Fitting an antibody Fv to a charged surface of a DUF3892 protein

A polar protein surface is hard to bind, because each group that gives up water needs a well-placed partner in return. The site on this bacterial DUF3892 domain-containing protein mixes acidic and histidine-bearing loops with strands that carry both basic and nonpolar side chains.

Target sequence: MAKWADYLISAVRYNADHTHISQLKAHKDNDDTVGIGEVYERQAIVDAINNGTSFITVFKNSSGNWAKGQKVYVIKVQGVSYLKTVDNGKEEDNLENLPEF

Starting Fv: VH: QVQLQQSGPRLVRPSQTLSLTCAISGDSVTSRRAVSSWIRQSPSRGLEWLGRTYFHNSTRNDYAVSVKSRITVNPDTSRNQFTLQLNSVTPEDTALYYCARFQRIDEEGDYEPKVYWGQGTLVTVSS VL: QSALTQPASVSGSPGQSITISCTGTSSNGIDFNEVNWYQQHPDKAPKVLLYEVSVRPSGVSSRFSGSKSGNTASLTISGLQAEDQADYHCSSQDSSKRRVFGGGTKLTVL

Co-folded model of the target and the binder:
């Protein structure tokens, strides 16, 4: 598997009211391997992206293999930073549709 | 525009089950972008979150520890509503009960948290 | 006891500034990055005044501001007006992402 990004995001956890994603499960992309998934706070991912670290979503396909998702980027809403994927008209690989942990 | 309309009894006897209903207009109870919740308010305890139901891959429910043995919150897709059932009530369950729906940010460019409240139902538990 | 402690009441005169505190214990796992404040007038449902500690929704006056330090969040209301007389609730989440509320603060404008 060719490296797709510095980190791969496989799952999300929302705040109590589900108004936004508060935590993410991310895996280091080690060229031909996927690292152990660790839980990160939203702001830690935001800070890493702003410092040049790349993140992409991933999901398990029907064969049980990881499939490449969408690039994750930061948006700023009223001074607060949030994470978003590109809207491609399909939602299976968007942050909002990743499994909850 | 999302609106919530509550219904249910105002008087319940001790040991009975309190049942309340919250009808939703302007959105679906199964929307993945919203969480349906029950919150009550009393002078002695203030606002108290009771539980929620939402959809993420499947129907999910979470309840406050204080009531988890007695509470059920369920969606009703056919009537576009959600319900509260609180079993074995005591006078300490006397409160103003609200249903509320919390919506995810970024819905159609809306970047603020939105919360919609029902009108409230004052429930008295007394013999 | 409530996981979040607020003063039961606060008072101030028109034009003054007041601060309402919302304090957790170090061991209760409350996420002070996710503090909301709600304003509640009599016979009305609460409304969001601030979210994520300090963010004002559209339509909320800049007279309302929020901050945090350690296990304490604070709501500050500057330039008090008669319509600010209401109940104020802080709220956050526990480690299991359950919503928790403070006991509420009654603000009286004298």
């Amino acid at each position: 598997m060719a490296k797709w990004a510095d980190y791969l995001i496989s799952a999300v956890r929302y705040n109590a009211d589900h108004t936004h994603i508060s935590q993410l499960k991310a895996h280091k992309d080690n060229d031909d391997t996927v690292g152990i998934g660790e839980v990160y706070e939203r702001q830690a991912i935001v800070d890493a992206i702003n410092n040049g670290t790349s993140f992409i979503t991933v999901f398990k396909n029907s064969s049980g293999n990881w499939a490449k998702g969408q690039k994750v980027y930061v948006i700023k809403v009223q001074g607060v930073s949030y994470l978003k994927t590109v809207d491609n008209g399909k939602e299976e690989d968007n942050l909002e549709n990743l499994p909850e942990f | 525009q999302v609106q919530l309309q509550q219904s249910g009894p105002r008087l319940v006897r001790p040991s009975q089950t309190l049942s309340l209903t919250c009808a939703i207009s302007g959105d679906s109870v199964t929307s993945r972008r919203a969480v349906s919740s029950w919150i009550r308010q009393s002078p002695s305890r203030g606002l108290e979150w009771l539980g929620r139901t939402y959809f993420h891959n499947s129907t999910r429910n979470d309840y406050a520890v204080s009531v988890k043995s007695r509470i059920t919150v369920n969606p009703d897709t056919s009537r576009n509503q959600f319900t509260l059932q609180l079993n074995s009530v005591t006078p300490e369950d006397t409160a103003l009960y609200y249903c509320a729906r919390f919506q995810r940010i970024d819905e159609e460019g809306d970047y603020e948290p939105k919360v919609y409240w029902g009108q409230g139902t004052l429930v008295t538990v007394s013999s | 006891q409530s996981a979040l402690t607020q003063p039961a009441s606060v008072s101030g005169s028109p034009g003054q500034s007041i601060t309402i505190s919302c304090t957790g214990t170090s061991s209760n796992g409350i996420d002070f990055n996710e503090v909301n404040w709600y304003q509640q007038h009599p016979d009305k449902a609460p409304k969001v005044l601030l979210y994520e500690v300090s963010v004002r929704p559209s339509g909320v006056s800049s007279r309302f501001s929020g901050s945090k330090s350690g296990n304490t969040a604070s709501l500050t209301i500057s330039g008090l007006q008669a319509e600010d007389q209401a109940d104020y609730h802080c709220s956050s989440q526990d480690s299991s992402k359950r919503r928790v509320f403070g006991g509420g603060t009654k603000l009286t404008v004298l």

Every structure and every effect on binding described here is computed, not measured. Antibody residues are marked HC (heavy chain) or LC (light chain), and unmarked residues belong to the target. Numbering is sequential along each chain.

At the start, both chains gather around the target's N15 to H20 loop, while HC R33 and HC R104 pair with E96. Each mutant is made from the template, the best design so far, and compared with it.

The first mutant, HC E112N with LC K97L, is predicted to bind worse. It alters a hydrogen-bond partner of Q78 and a lysine lying against R13, but its own placement is too uncertain to show which matters.

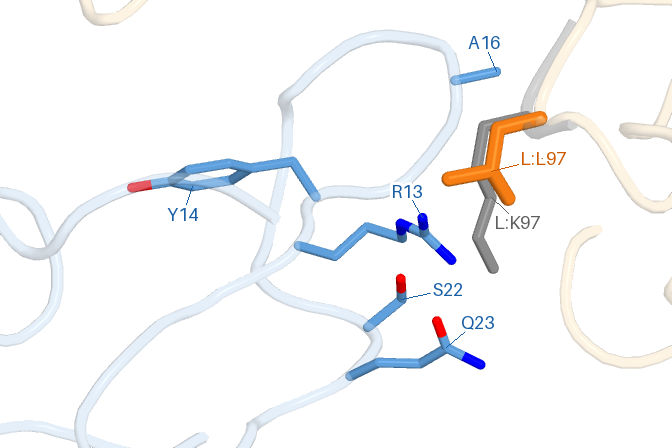
LC K97L overlaid on the template's pose near R13 and Q23, with the old side chain gray, the new one orange and target residues blue. Only one of the repeated predictions is pictured each time, with dashes for its possible hydrogen bonds; the discussion ignores those that don't recur across predictions.

With HC Y111G/E112D, the modelled interface improves greatly. The tyrosine's packing against V77 and Q78 and the glutamate's hydrogen bond to Q78 dwindle to glancing contacts. However, HC E108 gains a salt bridge to K84, and the HC D110 backbone bonds to Q78. Smaller residues may let this loop, CDR-H3, settle differently. This mutant becomes the template.

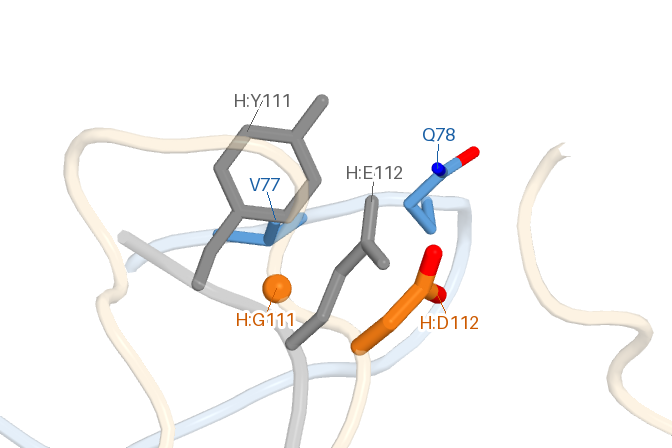
HC Y111G/E112D beside V77 and Q78.

HC N57R/G111Y with LC K97N is computed to be unfavorable. The arginine reaches the backbone of target N97, and the asparagine that of Y14. Yet the restored tyrosine only grazes V77 and Q78, and CDR-H3 loses its new bonds to K84 and Q78, perhaps outweighing those gains.

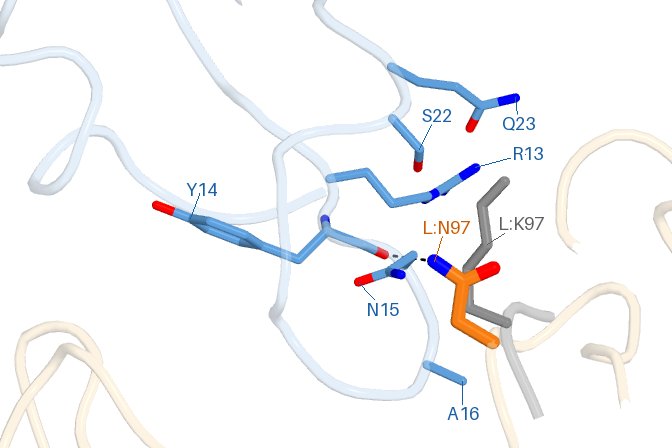
LC K97N near R13, Y14 and Q23.

For HC F102L/I105V/E108I, the modelled interface deteriorates sharply, and no reliable pose emerges. The original residues meet D17, T19, Y82 and K84. Isoleucine cannot keep the salt bridge to K84, and the two smaller side chains may loosen the packing.

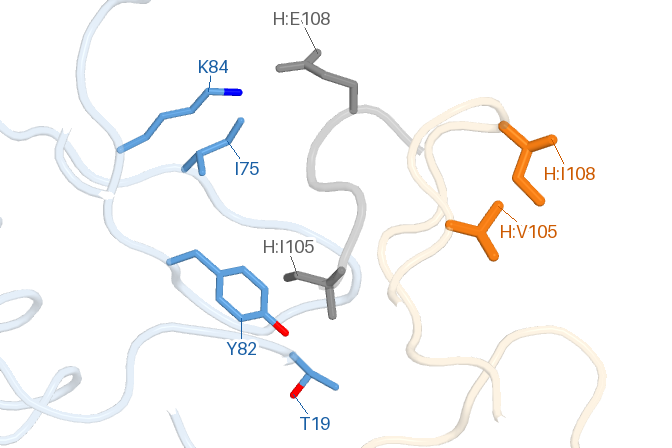
HC I105V/E108I overlaid on the template's pose near T19, Y82 and K84.

HC R33P/D110P is predicted to bind far worse. It removes a salt bridge to E96 and constrains a stretch of backbone that bonds to Q78. Proline could distort either loop, although the resulting geometry is uncertain.

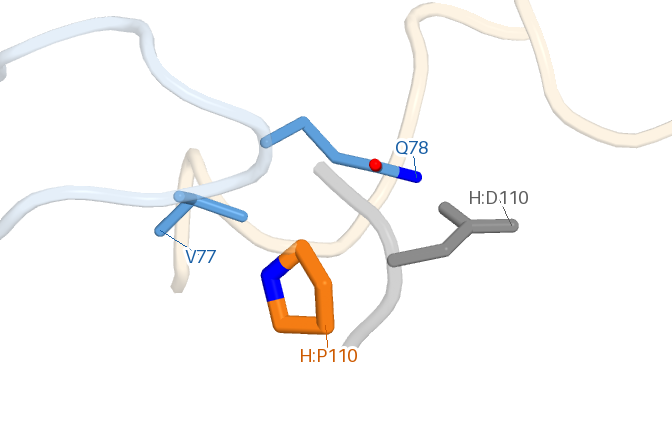
HC D110P overlaid on the template's pose near V77 and Q78.

HC F102G/G111Y is computed to be strongly unfavorable and cannot be placed with confidence. Glycine deletes the ring resting against D17, possibly leaving a cavity, while tyrosine returns bulk beside V77.

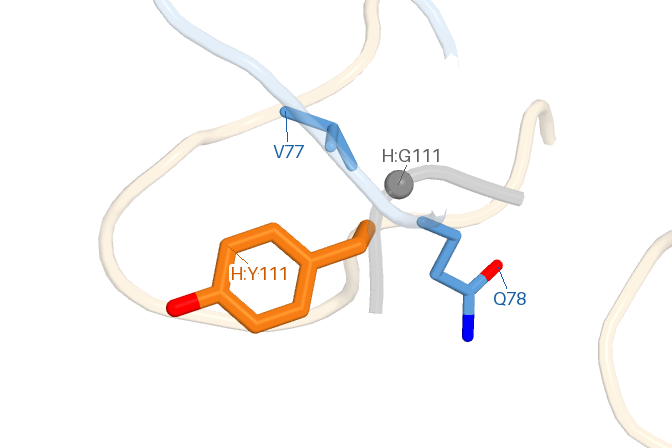
HC G111Y beside V77 and Q78.

Combining HC F102K/G111F with LC Q93S gives much worse predicted binding, with no dependable pose. Lysine might in principle pair with D17, but it replaces the ring that packs there. Phenylalanine adds bulk near V77, and serine may be too short to keep the glutamine's bond to the A16 backbone.

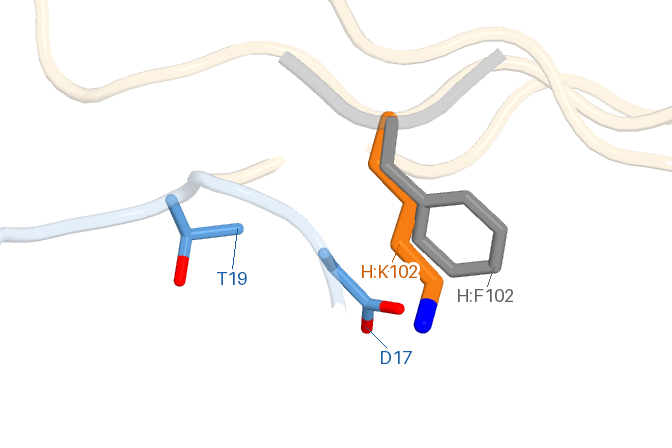
HC F102K overlaid on the template's pose near D17 and T19.

With LC Q93Y/R99Y, the modelled interface deteriorates severely. In the template, both residues touch A16 and the arginine pairs with D17. Two rings may crowd this loop while leaving its charge unanswered, though the mutant's arrangement is unresolved.

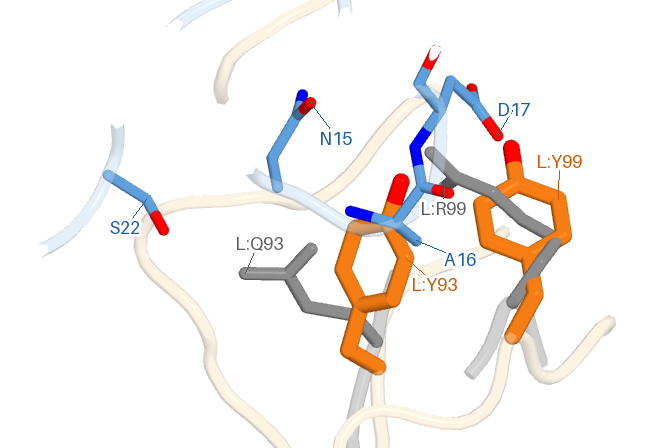
LC Q93Y/R99Y overlaid on the template's pose near N15, A16 and D17.

HC V35A/N57R with LC Q93E is predicted to bind better. Where asparagine only brushed P99, arginine lies against it and bonds to the backbone of target N97. Alanine eases away from H18, and glutamate keeps the glutamine's contacts with N15 and A16. Salt bridges also appear from HC R32 to E91 and from HC E107 to K84. Arginine's reach plausibly helps, but no mutation is isolated. All three enter the template.

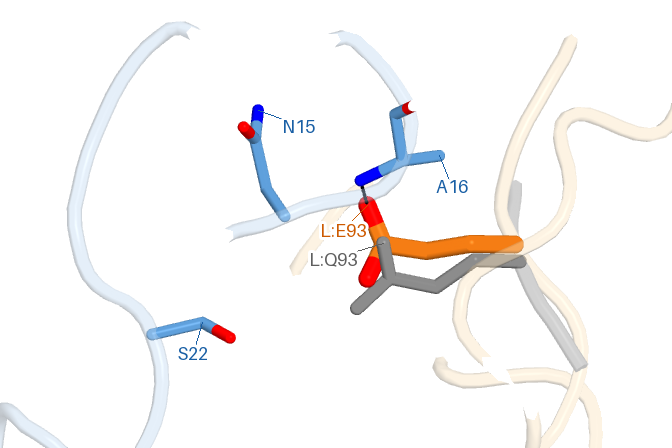
LC Q93E beside N15, A16 and S22.

HC R33N with LC R98G is computed to be highly unfavorable, leaving the pose in doubt. Asparagine cannot supply the charge that pairs with E96. LC R98 hardly meets A16, but glycine could slacken its loop.

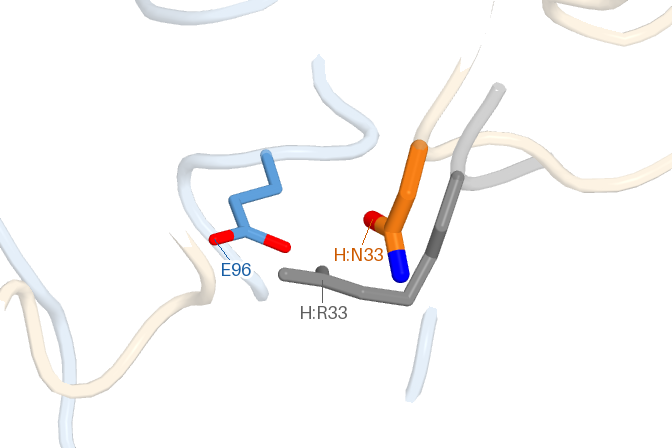
HC R33N overlaid on the template's pose near E96.

The modelled interface deteriorates with LC E93Q/K97N. Glutamine makes the same contacts as glutamate, and asparagine adds hydrogen bonds to Q23 and the Y14 backbone, while HC R104 loses its bond to Y14. These contacts do not clearly explain the decline.

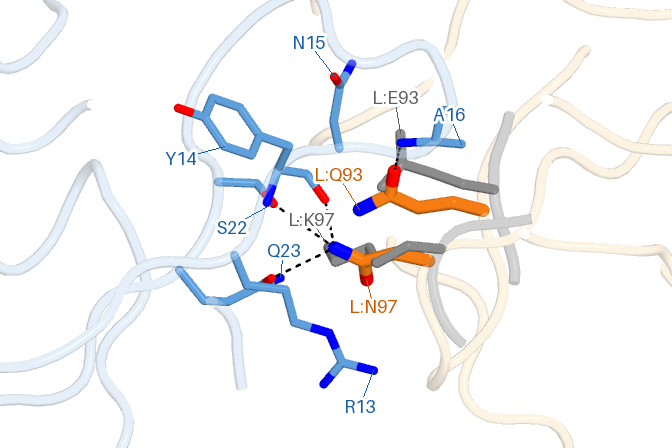
LC E93Q/K97N near R13, Y14, A16 and Q23.

HC R32T/F102Y is predicted to bind worse. Tyrosine keeps the packing against D17 and extends it to T19, but threonine makes no lasting contact. The lost salt bridge to E91 is a plausible cause.

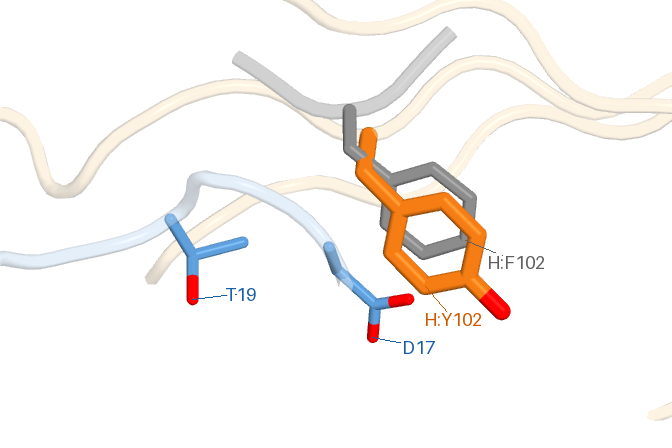
HC F102Y beside D17 and T19.

For HC R32T/E107S, the computed effect is strongly unfavorable. The E91 bridge is again absent, and serine gives up both the glutamate's bridge to K84 and its packing against I75 and Y82. The steeper fall than in the preceding mutant suggests that length and charge matter at HC 107.

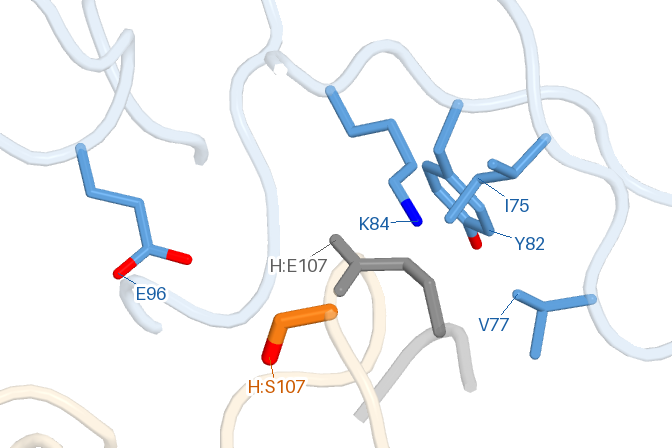
HC E107S near I75, Y82, K84 and E96.

With HC Y54F/G111K, the modelled interface deteriorates markedly. Phenylalanine still rests on H18 but lacks the hydroxyl that bonds to E100. Lysine, like glycine, merely skims V77, so it adds bulk and charge for no evident return.

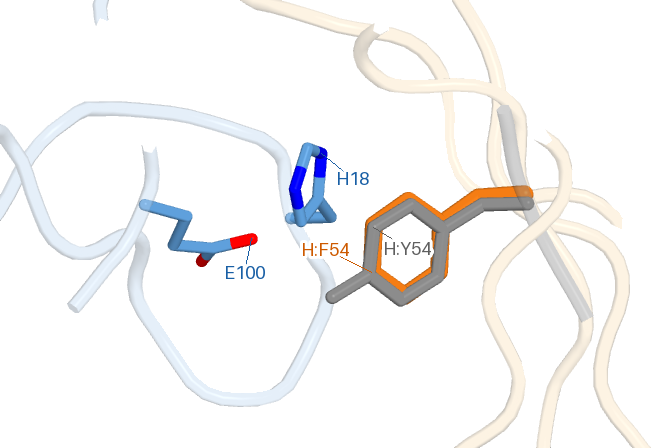
HC Y54F beside H18 and E100.

HC H56F/R104L is predicted to bind far worse and has no trustworthy pose. The histidine bonds to the L98 backbone, and the arginine bonds to Y14 and pairs with E96. Nonpolar side chains can do none of this.

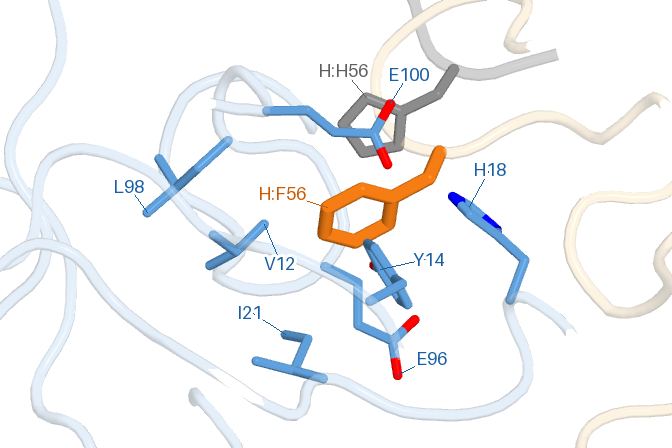
HC H56F overlaid on the template's pose near Y14, L98 and E100.

HC H56R with LC R98V is computed to be very unfavorable. Arginine keeps the histidine's contacts, adding a salt bridge to E100 and a bond to the E96 backbone, while valine stays marginal at A16. Elsewhere, the bridge from HC R33 to E96 and some CDR-H3 packing disappear, so the longer side chain may be displacing its neighbors.

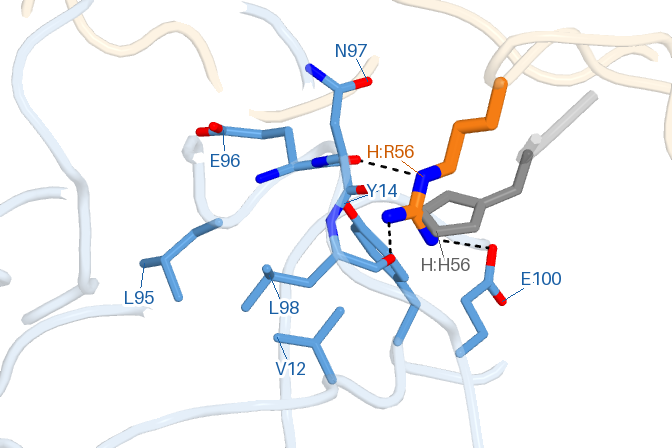
HC H56R near Y14, E96, L98 and E100.

Predicted binding is worse for LC Y51F/R56Y. The framework phenylalanine trades faint contacts with Q78 and Y82 for one with T19, and the new tyrosine's backbone bonds to Q78. The cost may be indirect, since HC R33 loses its bridge to E96 and HC R104 its bond to Y14.

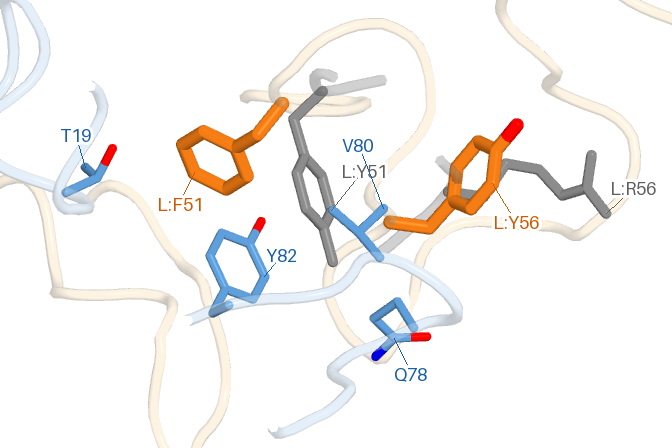
LC Y51F/R56Y near T19, Q78 and Y82.

With HC R57A and LC K97N, the modelled interface deteriorates greatly. Alanine reaches neither target N97 nor P99, and the asparagine's extra bonds to Y14 and Q23 do not compensate. LC K97N also occurs in two milder declines, which points toward the lost arginine without proving its role.

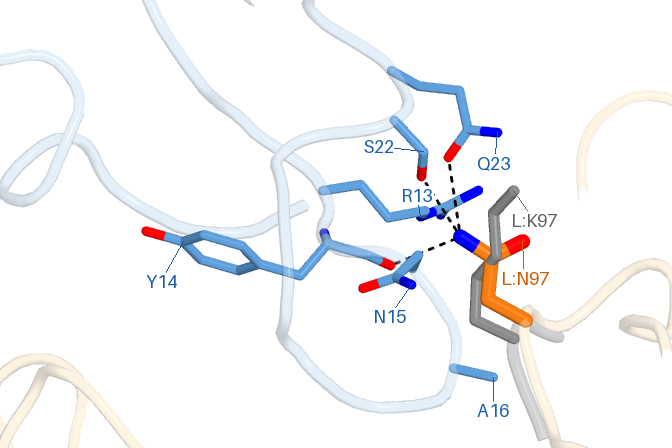
LC K97N near R13, Y14, S22 and Q23.

The best design carries HC V35A/N57R/Y111G/E112D and LC Q93E. It is predicted to bind far better than the starting Fv, with a confidently modelled interface.

Final Fv: VH: QVQLQQSGPRLVRPSQTLSLTCAISGDSVTSRRAASSWIRQSPSRGLEWLGRTYFHRSTRNDYAVSVKSRITVNPDTSRNQFTLQLNSVTPEDTALYYCARFQRIDEEGDGDPKVYWGQGTLVTVSS VL: QSALTQPASVSGSPGQSITISCTGTSSNGIDFNEVNWYQQHPDKAPKVLLYEVSVRPSGVSSRFSGSKSGNTASLTISGLQAEDQADYHCSSEDSSKRRVFGGGTKLTVL

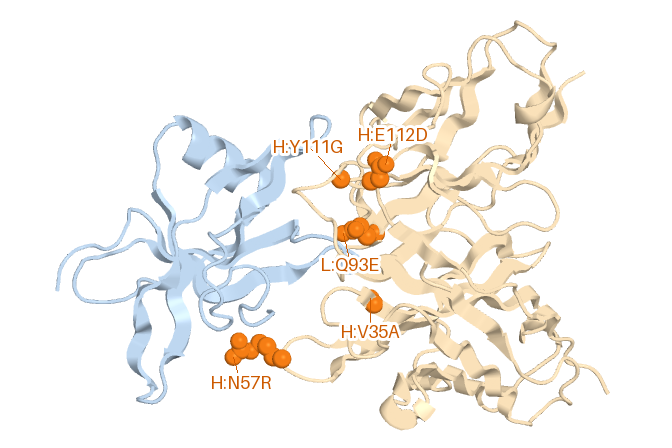
The whole final complex, with the target pale blue, the Fv pale orange and side chains that differ from the start as orange spheres.

Because mutations always come in groups, the preferences at single positions remain inferences. Along the target's acidic E91 to E100 stretch, the predictions favor arginines at HC 32, 33 and 104 for salt bridges, another at HC 57 to reach the backbone, and hydrogen-bonding rings at HC Y54 and HC H56. Around the N15 to H20 loop, they favor packing by HC F102 and HC I105, a positive charge at LC 99, and glutamate or glutamine at LC 93, with LC K97 against nearby R13. Facing I75 to K84, they favor glutamates at HC 107 and 108 and a compact glycine and aspartate at HC 111 and 112.

The predictions disfavor bulk at HC 111, prolines in the contact loops, and nonpolar replacements for paired polar groups. On this surface, an added hydrogen bond or salt bridge has to be weighed against whatever is lost elsewhere.